Target, a chemosensory protein from the moth Arctia plantaginis: MKLLLLLSTLVTLAVTAPSKETEILRDFDIDALFSNDEQRQAIFDCLLDKSPCGDTQRIKDSVIKIIKNKCGECNPEEKQKYERLMKTFHDKYGAVYNELMKKI

Starting binder, a nanobody: QVQLQESGGGLVQAGGSLRLSCAASGTVYVFLIMGWYRQAPGKQREWVAGISYSGRTKYADFVKGRFTISRDNAKNTVFLQMNSLKPEDTAVYYCNRSLVFDDEDDGPWGKGTQVTVSS

This is the structural model for those sequences.
Amino acid sequence: MKLLLLLSTLVTLAVTAPSKETEILRDFDIDALFSNDEQRQAIFDCLLDKSPCGDTQRIKDSVIKIIKNKCGECNPEEKQKYERLMKTFHDKYGAVYNELMKKI
Amino acid sequence: QVQLQESGGGLVQAGGSLRLSCAASGTVYVFLIMGWYRQAPGKQREWVAGISYSGRTKYADFVKGRFTISRDNAKNTVFLQMNSLKPEDTAVYYCNRSLVFDDEDDGPWGKGTQVTVSS
């Protein structure tokens, strides 16, 4: 009984404790990004090391960390946003998606 | 590189209104939050309000509905409508961009625009 309560408490805290990197999912405007062709391509080129990142470096390390741990530090709302983002990314930009997954 | 220029500050009587503008020259990435910050003499800079490209807004608690942030994406400009001004609102106001609302680590900072509220 005590061990089960401790595990339940620890799991609850881990699920609800946001990380600094996952905060971008809370505020990130995914629809705006995917509807702006020039800015989207610049981010893709940065992520794939095809061009210098410049201002997009600020987000690259966070995005890669989130993808590598499959949103493991996300709360439930962030996880839903992540899953929608990754599905859209895969469905619309499958070649870029596959190339990125090979690199990370 | 983006350059941000604040304007619209001035001297106003308590209870009055001002509208601040933040004009961007160059590209502001659409995933970034645009925000207003302020710094009074002898105090730390504090976040005031933020707005996403799609128009989601958040405000610091002290705003209490007196300020409204807005943006015109075609003009690459962000506004802060300040109503019911109090002497405590006297500060230099800055705009900046960030990854999230209320992010205090995103420099560099511009010159800002002075707001002075007399009693």

The site is largely helical. It combines the target's hydrophobic Ile24, Phe28, Ala32, Leu33, Ile43 and Ile59 with acidic Glu23, Asp27, Asp29 and Asp55, polar Gln39 and basic Arg58. The nanobody meets it with three loops, CDR1, CDR2 and CDR3. Residues are numbered sequentially along each chain, not by an antibody scheme.

All structures, and all verdicts on whether binding rises, falls or holds, are computed rather than measured. Each variant carries edits to the best nanobody so far, called the parent, and is compared with it.

## Variant 1

What happens with leucine in place of Phe31 and phenylalanine in place of Ile33 in CDR1, aspartate in place of Tyr53 in CDR2, and alanine in place of Leu99 in CDR3?

Result: The set is predicted to be very harmful. In the parent, Phe31 lies against target Phe28, Ile43 and Ile59, and Leu99 against target Ile24 and Ile59. Shrinking both may weaken that hydrophobic packing, but the variant cannot be placed reliably, and no single edit can be blamed.

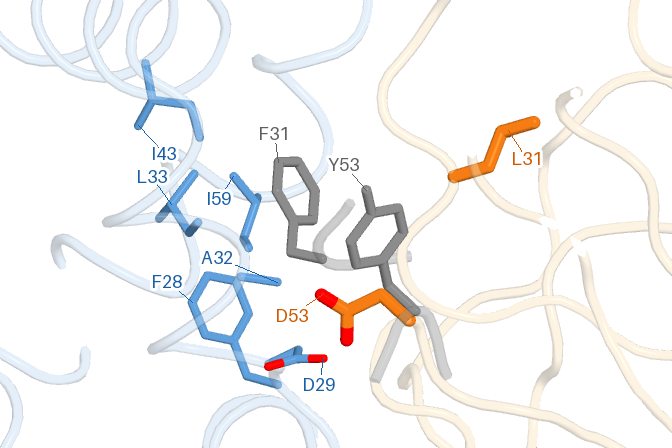
Leucine in place of Phe31 and aspartate in place of Tyr53, overlaid on the parent's pose near target Phe28, Ala32 and Ile59, with old side chains gray, new ones orange and target residues blue. Throughout, dashed lines are the polar contacts of just the one model drawn; the text counts only contacts that most of the models share.

## Variant 2

How does phenylalanine in place of Leu32, in CDR1, fare?

Result: This edit is predicted to be helpful, and the variant becomes the parent. Leucine only grazes target Arg58, and phenylalanine only grazes target Asp55, so the contacts do not explain the gain.

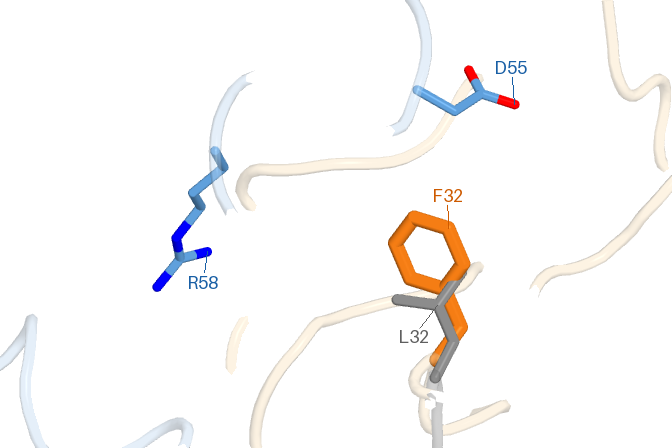
Phenylalanine in place of Leu32, near target Asp55 and Arg58.

## Variant 3

What follows from proline in place of Val30 and leucine in place of Phe32 in CDR1, with isoleucine in place of Leu99 and tyrosine in place of Phe101 in CDR3?

Result: Together they are predicted to be very harmful. Proline, which has no backbone NH, loses Val30's backbone hydrogen bond to target Gln39. Ile99 keeps leucine's partners and Tyr101 still hydrogen-bonds to target Asp27, but Leu32 has no lasting contact and the whole nanobody shifts. Any of these edits could contribute.

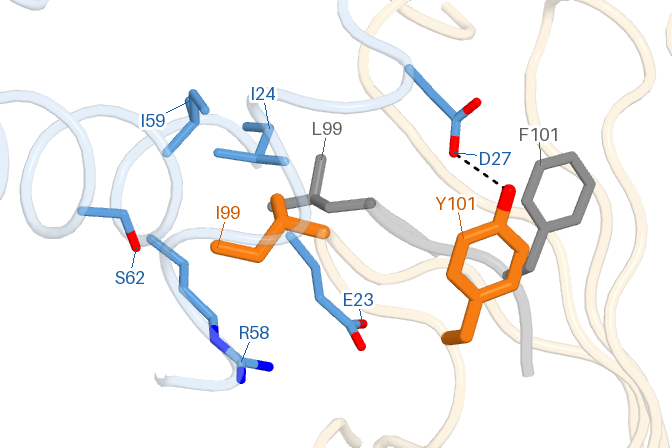
Isoleucine in place of Leu99 and tyrosine in place of Phe101, near target Ile24, Asp27 and Ile59.

## Variant 4

What about glutamate in place of Phe31 and serine in place of Phe32, both in CDR1?

Result: The pair is predicted to be severely harmful. Glu31 stays against target Phe28 and Ile59 but loses target Ile43 and Thr56, while Ser32 gives up the light touch on target Asp55. Burying a charge among hydrophobic residues is a likely cost, though losing the ring at 32 may also matter.

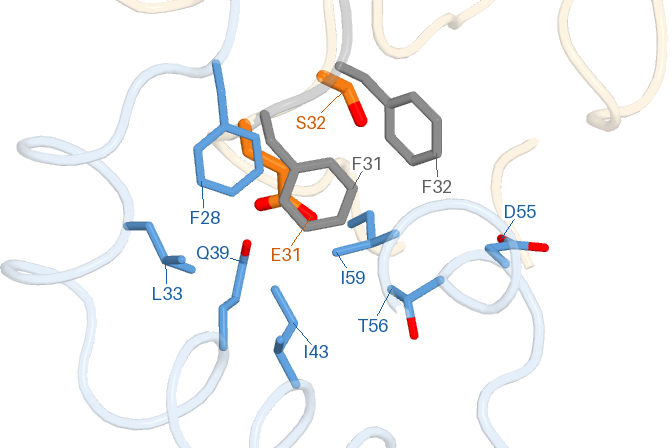
Glutamate in place of Phe31 and serine in place of Phe32, near target Phe28, Ile43 and Ile59.

## Variant 5

How does the binder take histidine in place of Val30, histidine in place of Ile33, asparagine in place of Ser54 and lysine in place of Val100, across all three loops?

Result: These edits are predicted to be very harmful, and leave the binding geometry uncertain. The parent's Val30 rests on target Ala32 and Leu33, and its Val100 on target Glu23 and Ile24. Larger, polar replacements may fit poorly there.

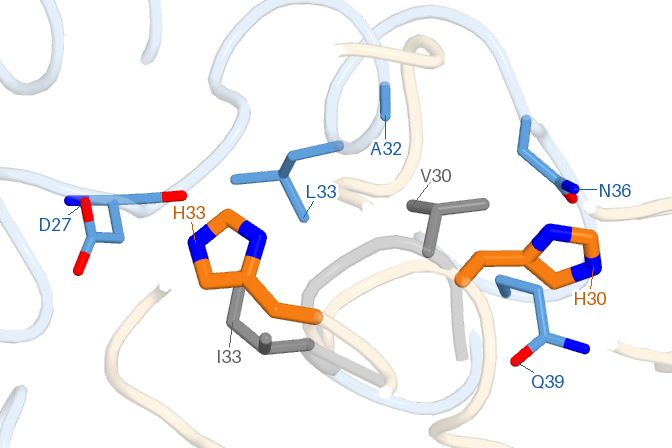
Histidines in place of Val30 and Ile33, near target Asp27, Ala32 and Gln39.

## Variant 6

What comes of glutamine in place of Ile33 in CDR1, plus glycine in place of Val100, glutamate in place of Phe101 and tryptophan in place of Asp106 in CDR3?

Result: The combination is predicted to be highly harmful. No dependable pose emerges, so explanations rest on the parent. Tryptophan cannot keep Asp106's salt bridge to target Arg58, and glutamate may be repelled by target Asp27, which Phe101 and Ile33 both contact.

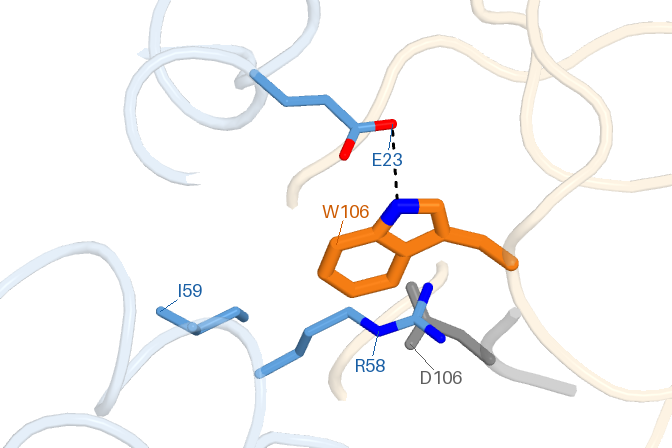
Tryptophan in place of Asp106, with target Glu23, Arg58 and Ile59.

## Variant 7

What is the effect of leucine in place of Phe32 in CDR1 and glycine in place of Val100 in CDR3?

Result: It is predicted to be harmful. Glycine makes a backbone hydrogen bond to target Glu23 but gives up valine's packing there and on target Ile24. Leu32 loses touch with target Asp55 and undoes an earlier gain, so glycine need not be the cause.

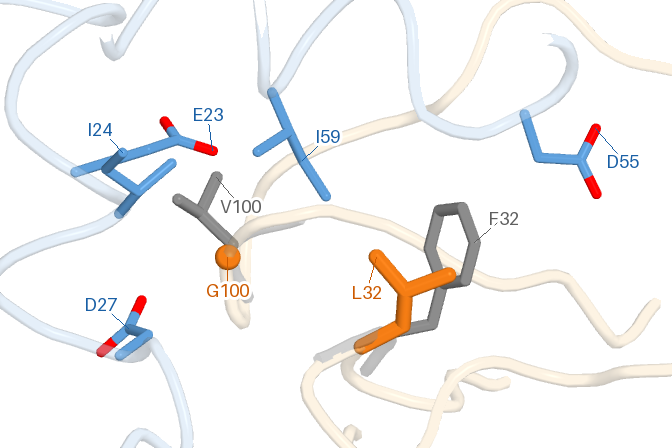
Glycine in place of Val100 and leucine in place of Phe32, near target Glu23, Ile24 and Asp55.

## Variant 8

How does tyrosine in place of Asp102, in CDR3, fare?

Result: The edit is predicted to be harmless, but brings no gain and is not kept. Neither side chain contacts the target consistently, which may be why such different chemistry is tolerated.

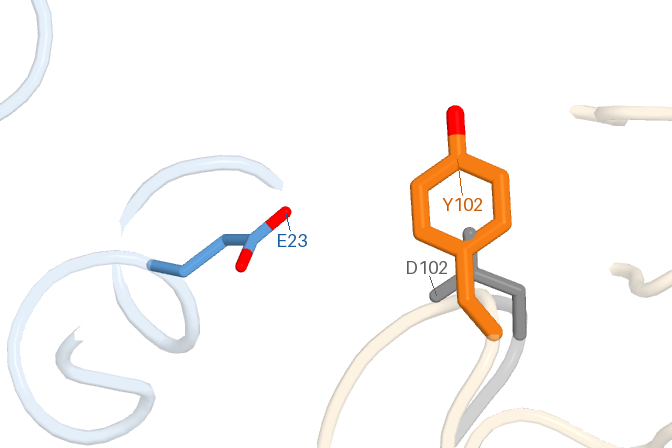
Tyrosine in place of Asp102, with target Glu23.

## Variant 9

What happens with isoleucine in place of Val30 in CDR1 and asparagine in place of Phe101 in CDR3?

Result: The two are predicted to be harmless, and the parent stays. Ile30 adds packing against target Asn36 and Gln39, and Asn101 adds a hydrogen bond to target Asp27. Losses elsewhere, including binder Arg56's salt bridge to that aspartate, may cancel these gains.

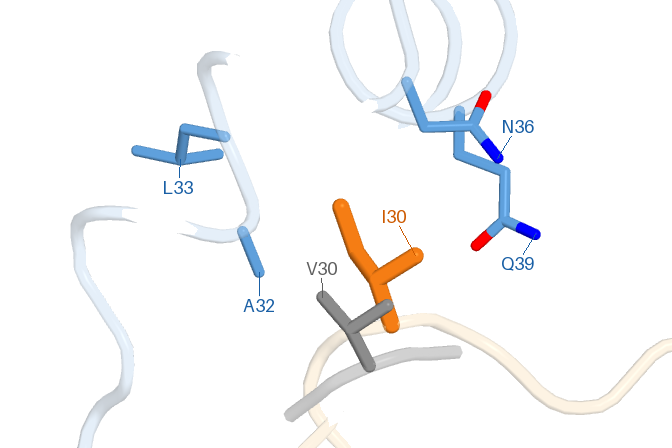
Isoleucine in place of Val30, near target Ala32, Leu33, Asn36 and Gln39.

## Variant 10

What do arginine in place of Tyr29 and valine in place of Phe31 do in CDR1?

Result: They are predicted to be helpful, and both carry forward. Arg29 gives up tyrosine's packing on target Gln39 and Ala42 but forms a salt bridge with target Asp55. Val31 keeps target Phe28, Ile43 and Ile59 as partners and trades target Thr56 for Leu33. Charge pairing alongside preserved hydrophobic contact is a plausible explanation, though neither edit is tested alone.

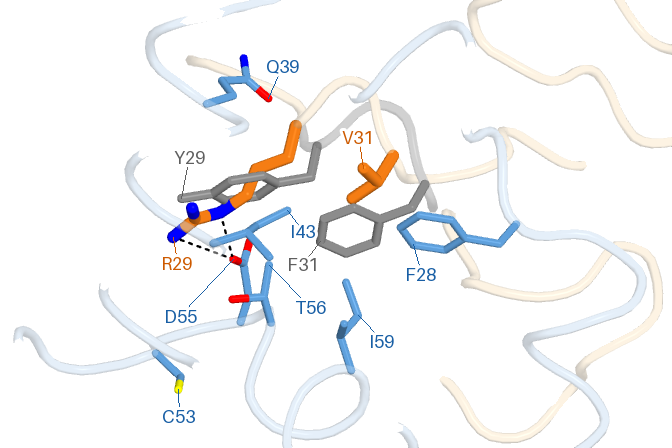
Valine in place of Phe31 and arginine in place of Tyr29, near target Phe28, Ile43 and Asp55.

## Variant 11

What follows from isoleucine in place of Val28, threonine in place of Ser52, tyrosine in place of Asp102 and glutamate in place of Asp103, across all three loops?

Result: This set is predicted to be helpful and gives the new parent. The contacts offer no clear reason. Ile28 still only brushes target Gln39, Thr52 packs against target Asp29 without serine's hydrogen bond, Tyr102 skims target Glu23 and Arg26, and Glu103 preserves a salt bridge to target Arg58.

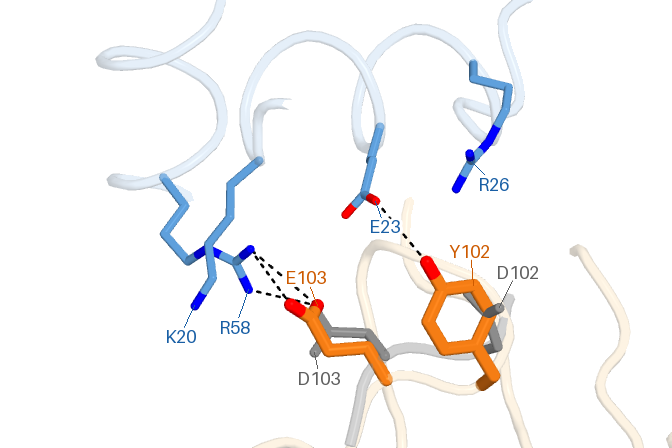
Glutamate in place of Asp103 and tyrosine in place of Asp102, near target Glu23, Arg26 and Arg58.

## Variant 12

What about tyrosine in place of Val100, in CDR3?

Result: Tyrosine here is predicted to be harmful. It keeps valine's contacts with target Glu23 and Ile24, reaches target Arg58 and hydrogen-bonds to target Ser62. However, binder Leu99 loses target Ile24, suggesting that the bulky ring disturbs its neighbour's packing.

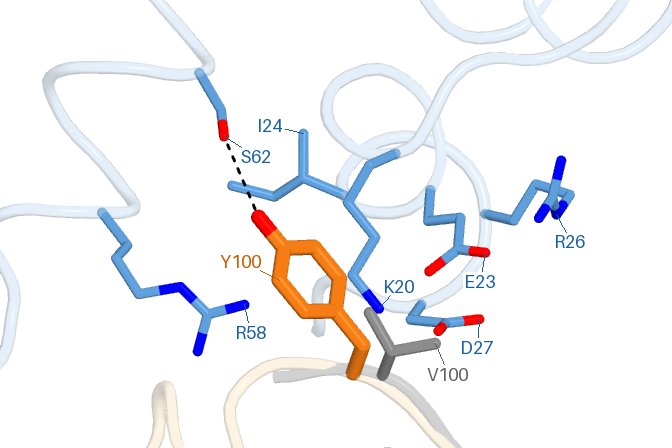
Tyrosine in place of Val100, near target Glu23, Ile24, Arg58 and Ser62.

## Variant 13

How do tryptophan in place of Phe32 in CDR1 and threonine in place of Ser54 in CDR2 fare?

Result: The pair is predicted to be harmless and is not adopted. Tryptophan lies against target Asp55, as phenylalanine now does. Threonine retains serine's hydrogen bonds to target Asp29 and adds packing there and on target Ala32. Each seems to preserve its predecessor's role.

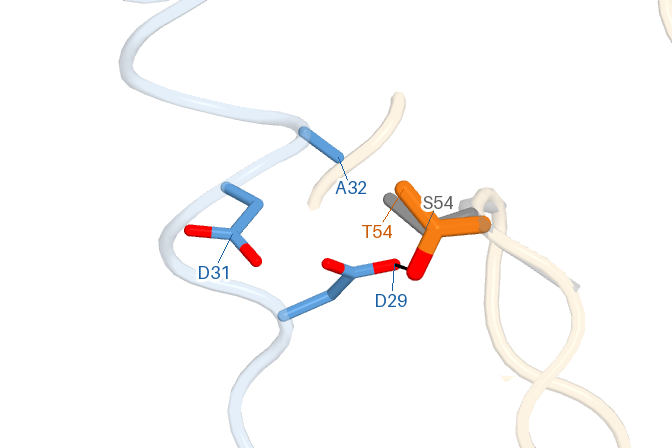
Threonine in place of Ser54, near target Asp29, Asp31 and Ala32.

## Variant 14

What does tyrosine in place of Phe32 do in CDR1?

Result: It is predicted to be harmless, and Phe32 stays. Packing against target Asp55 gives way to a hydrogen bond with that residue's backbone, while binder Val31 loses target Ile59, apparently an even trade.

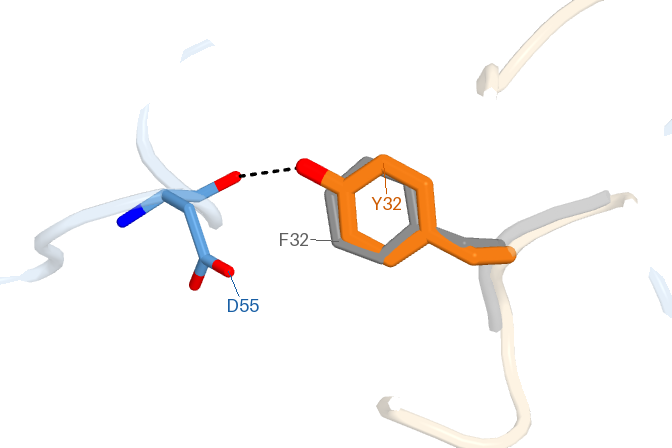
Tyrosine in place of Phe32, beside target Asp55.

## Variant 15

What is the effect of arginine in place of Ser54, in CDR2?

Result: This edit is predicted to be harmful. Arginine forms salt bridges with target Asp29 and Asp31, but serine's hydrogen bonds to target Asp29 disappear, as do the contacts that binder Thr52 and Tyr53 make with it. The loop's close fit seems to be worth more than the added charge pairing.

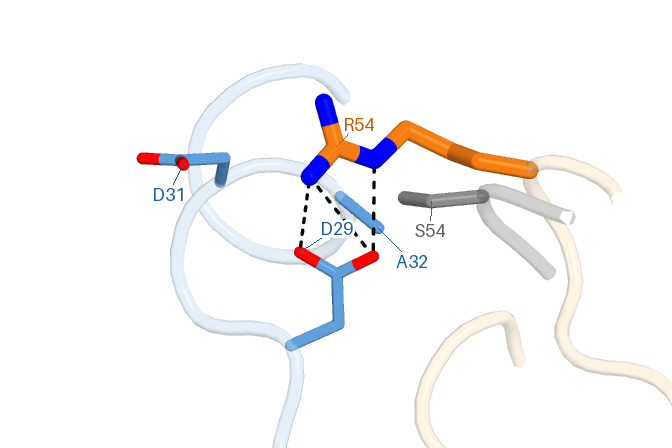
Arginine in place of Ser54, near target Asp29, Asp31 and Ala32.

## Variant 16

What comes of glutamate in place of Ile28, aspartate in place of Ser54, tyrosine in place of Val100 and methionine in place of Phe101, across all three loops?

Result: Jointly they are predicted to be very harmful, with no trustworthy pose to inspect. Tyr100 is already unfavourable alone, and Asp54 would bring a negative charge beside target Asp29, but each edit's share is unknown.

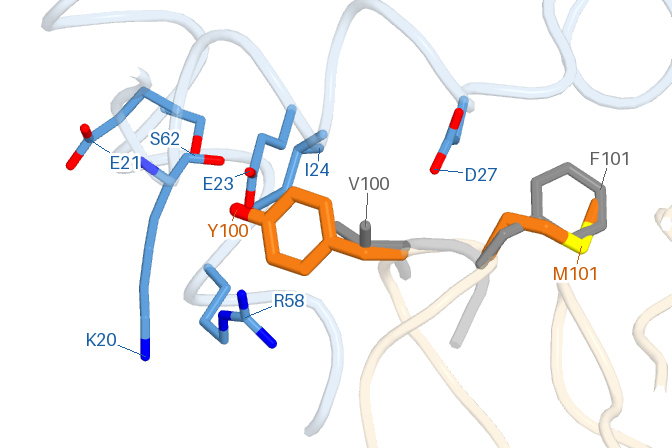
Tyrosine in place of Val100 and methionine in place of Phe101, overlaid on the parent's pose near target Glu23, Ile24 and Asp27.

## Variant 17

How does serine in place of Tyr53, in CDR2, fare?

Result: Serine is predicted to be harmful. The backbone hydrogen bond to target Asp29 survives, but the ring's packing against target Ala32 is gone, which probably accounts for the decline.

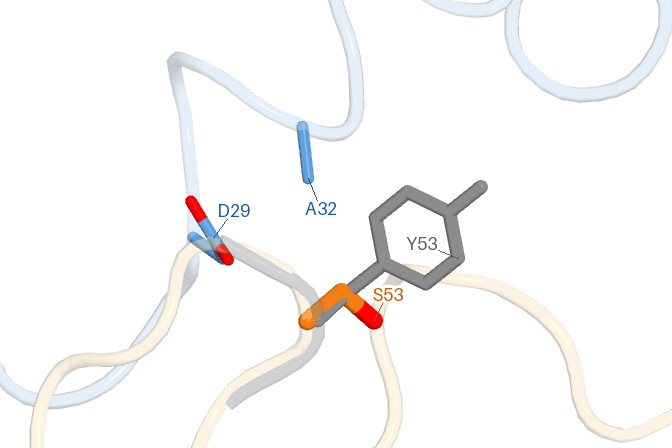
Serine in place of Tyr53, near target Asp29 and Ala32.

## The final design

Variant 11 is the best overall, and is predicted to bind far better than the starting nanobody. It differs from the start by Ile28, Arg29, Val31, Phe32, Thr52, Tyr102 and Glu103.

Final sequence: QVQLQESGGGLVQAGGSLRLSCAASGTIRVVFIMGWYRQAPGKQREWVAGITYSGRTKYADFVKGRFTISRDNAKNTVFLQMNSLKPEDTAVYYCNRSLVFYEEDDGPWGKGTQVTVSS

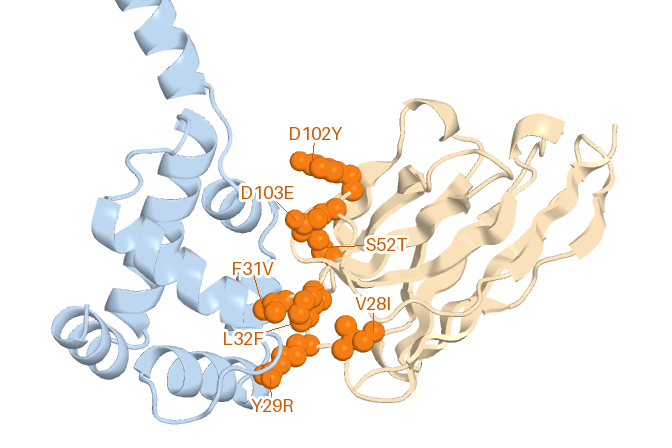
The final complex, with the target pale blue, the binder pale orange and side chains that differ from the start as orange spheres.

## What this target wants

In CDR1, the predictions favor a hydrophobic residue at 31 against target Phe28, Leu33, Ile43 and Ile59. Valine is enough when accompanied by Arg29, which joins binder Arg97 in pairing with target Asp55. They also favor an aromatic ring at 32, and valine or isoleucine at 30, whose backbone bonds to target Gln39.

In CDR2, they favor Tyr53 against target Ala32 and a small hydroxyl side chain at 54 for target Asp29. In CDR3, the best design keeps aliphatic Leu99 and Val100 on target Ile24, a backbone hydrogen bond from 101 to target Asp27, and an acid at 103 for target Arg58.

The predictions argue most directly against serine at binder position 53, arginine at 54 and tyrosine at 100. Proline at 30 and glutamate at 31 are suspect, though seen only alongside other edits. Above all, they discourage bulky replacements that gain contacts of their own while dislodging their neighbours.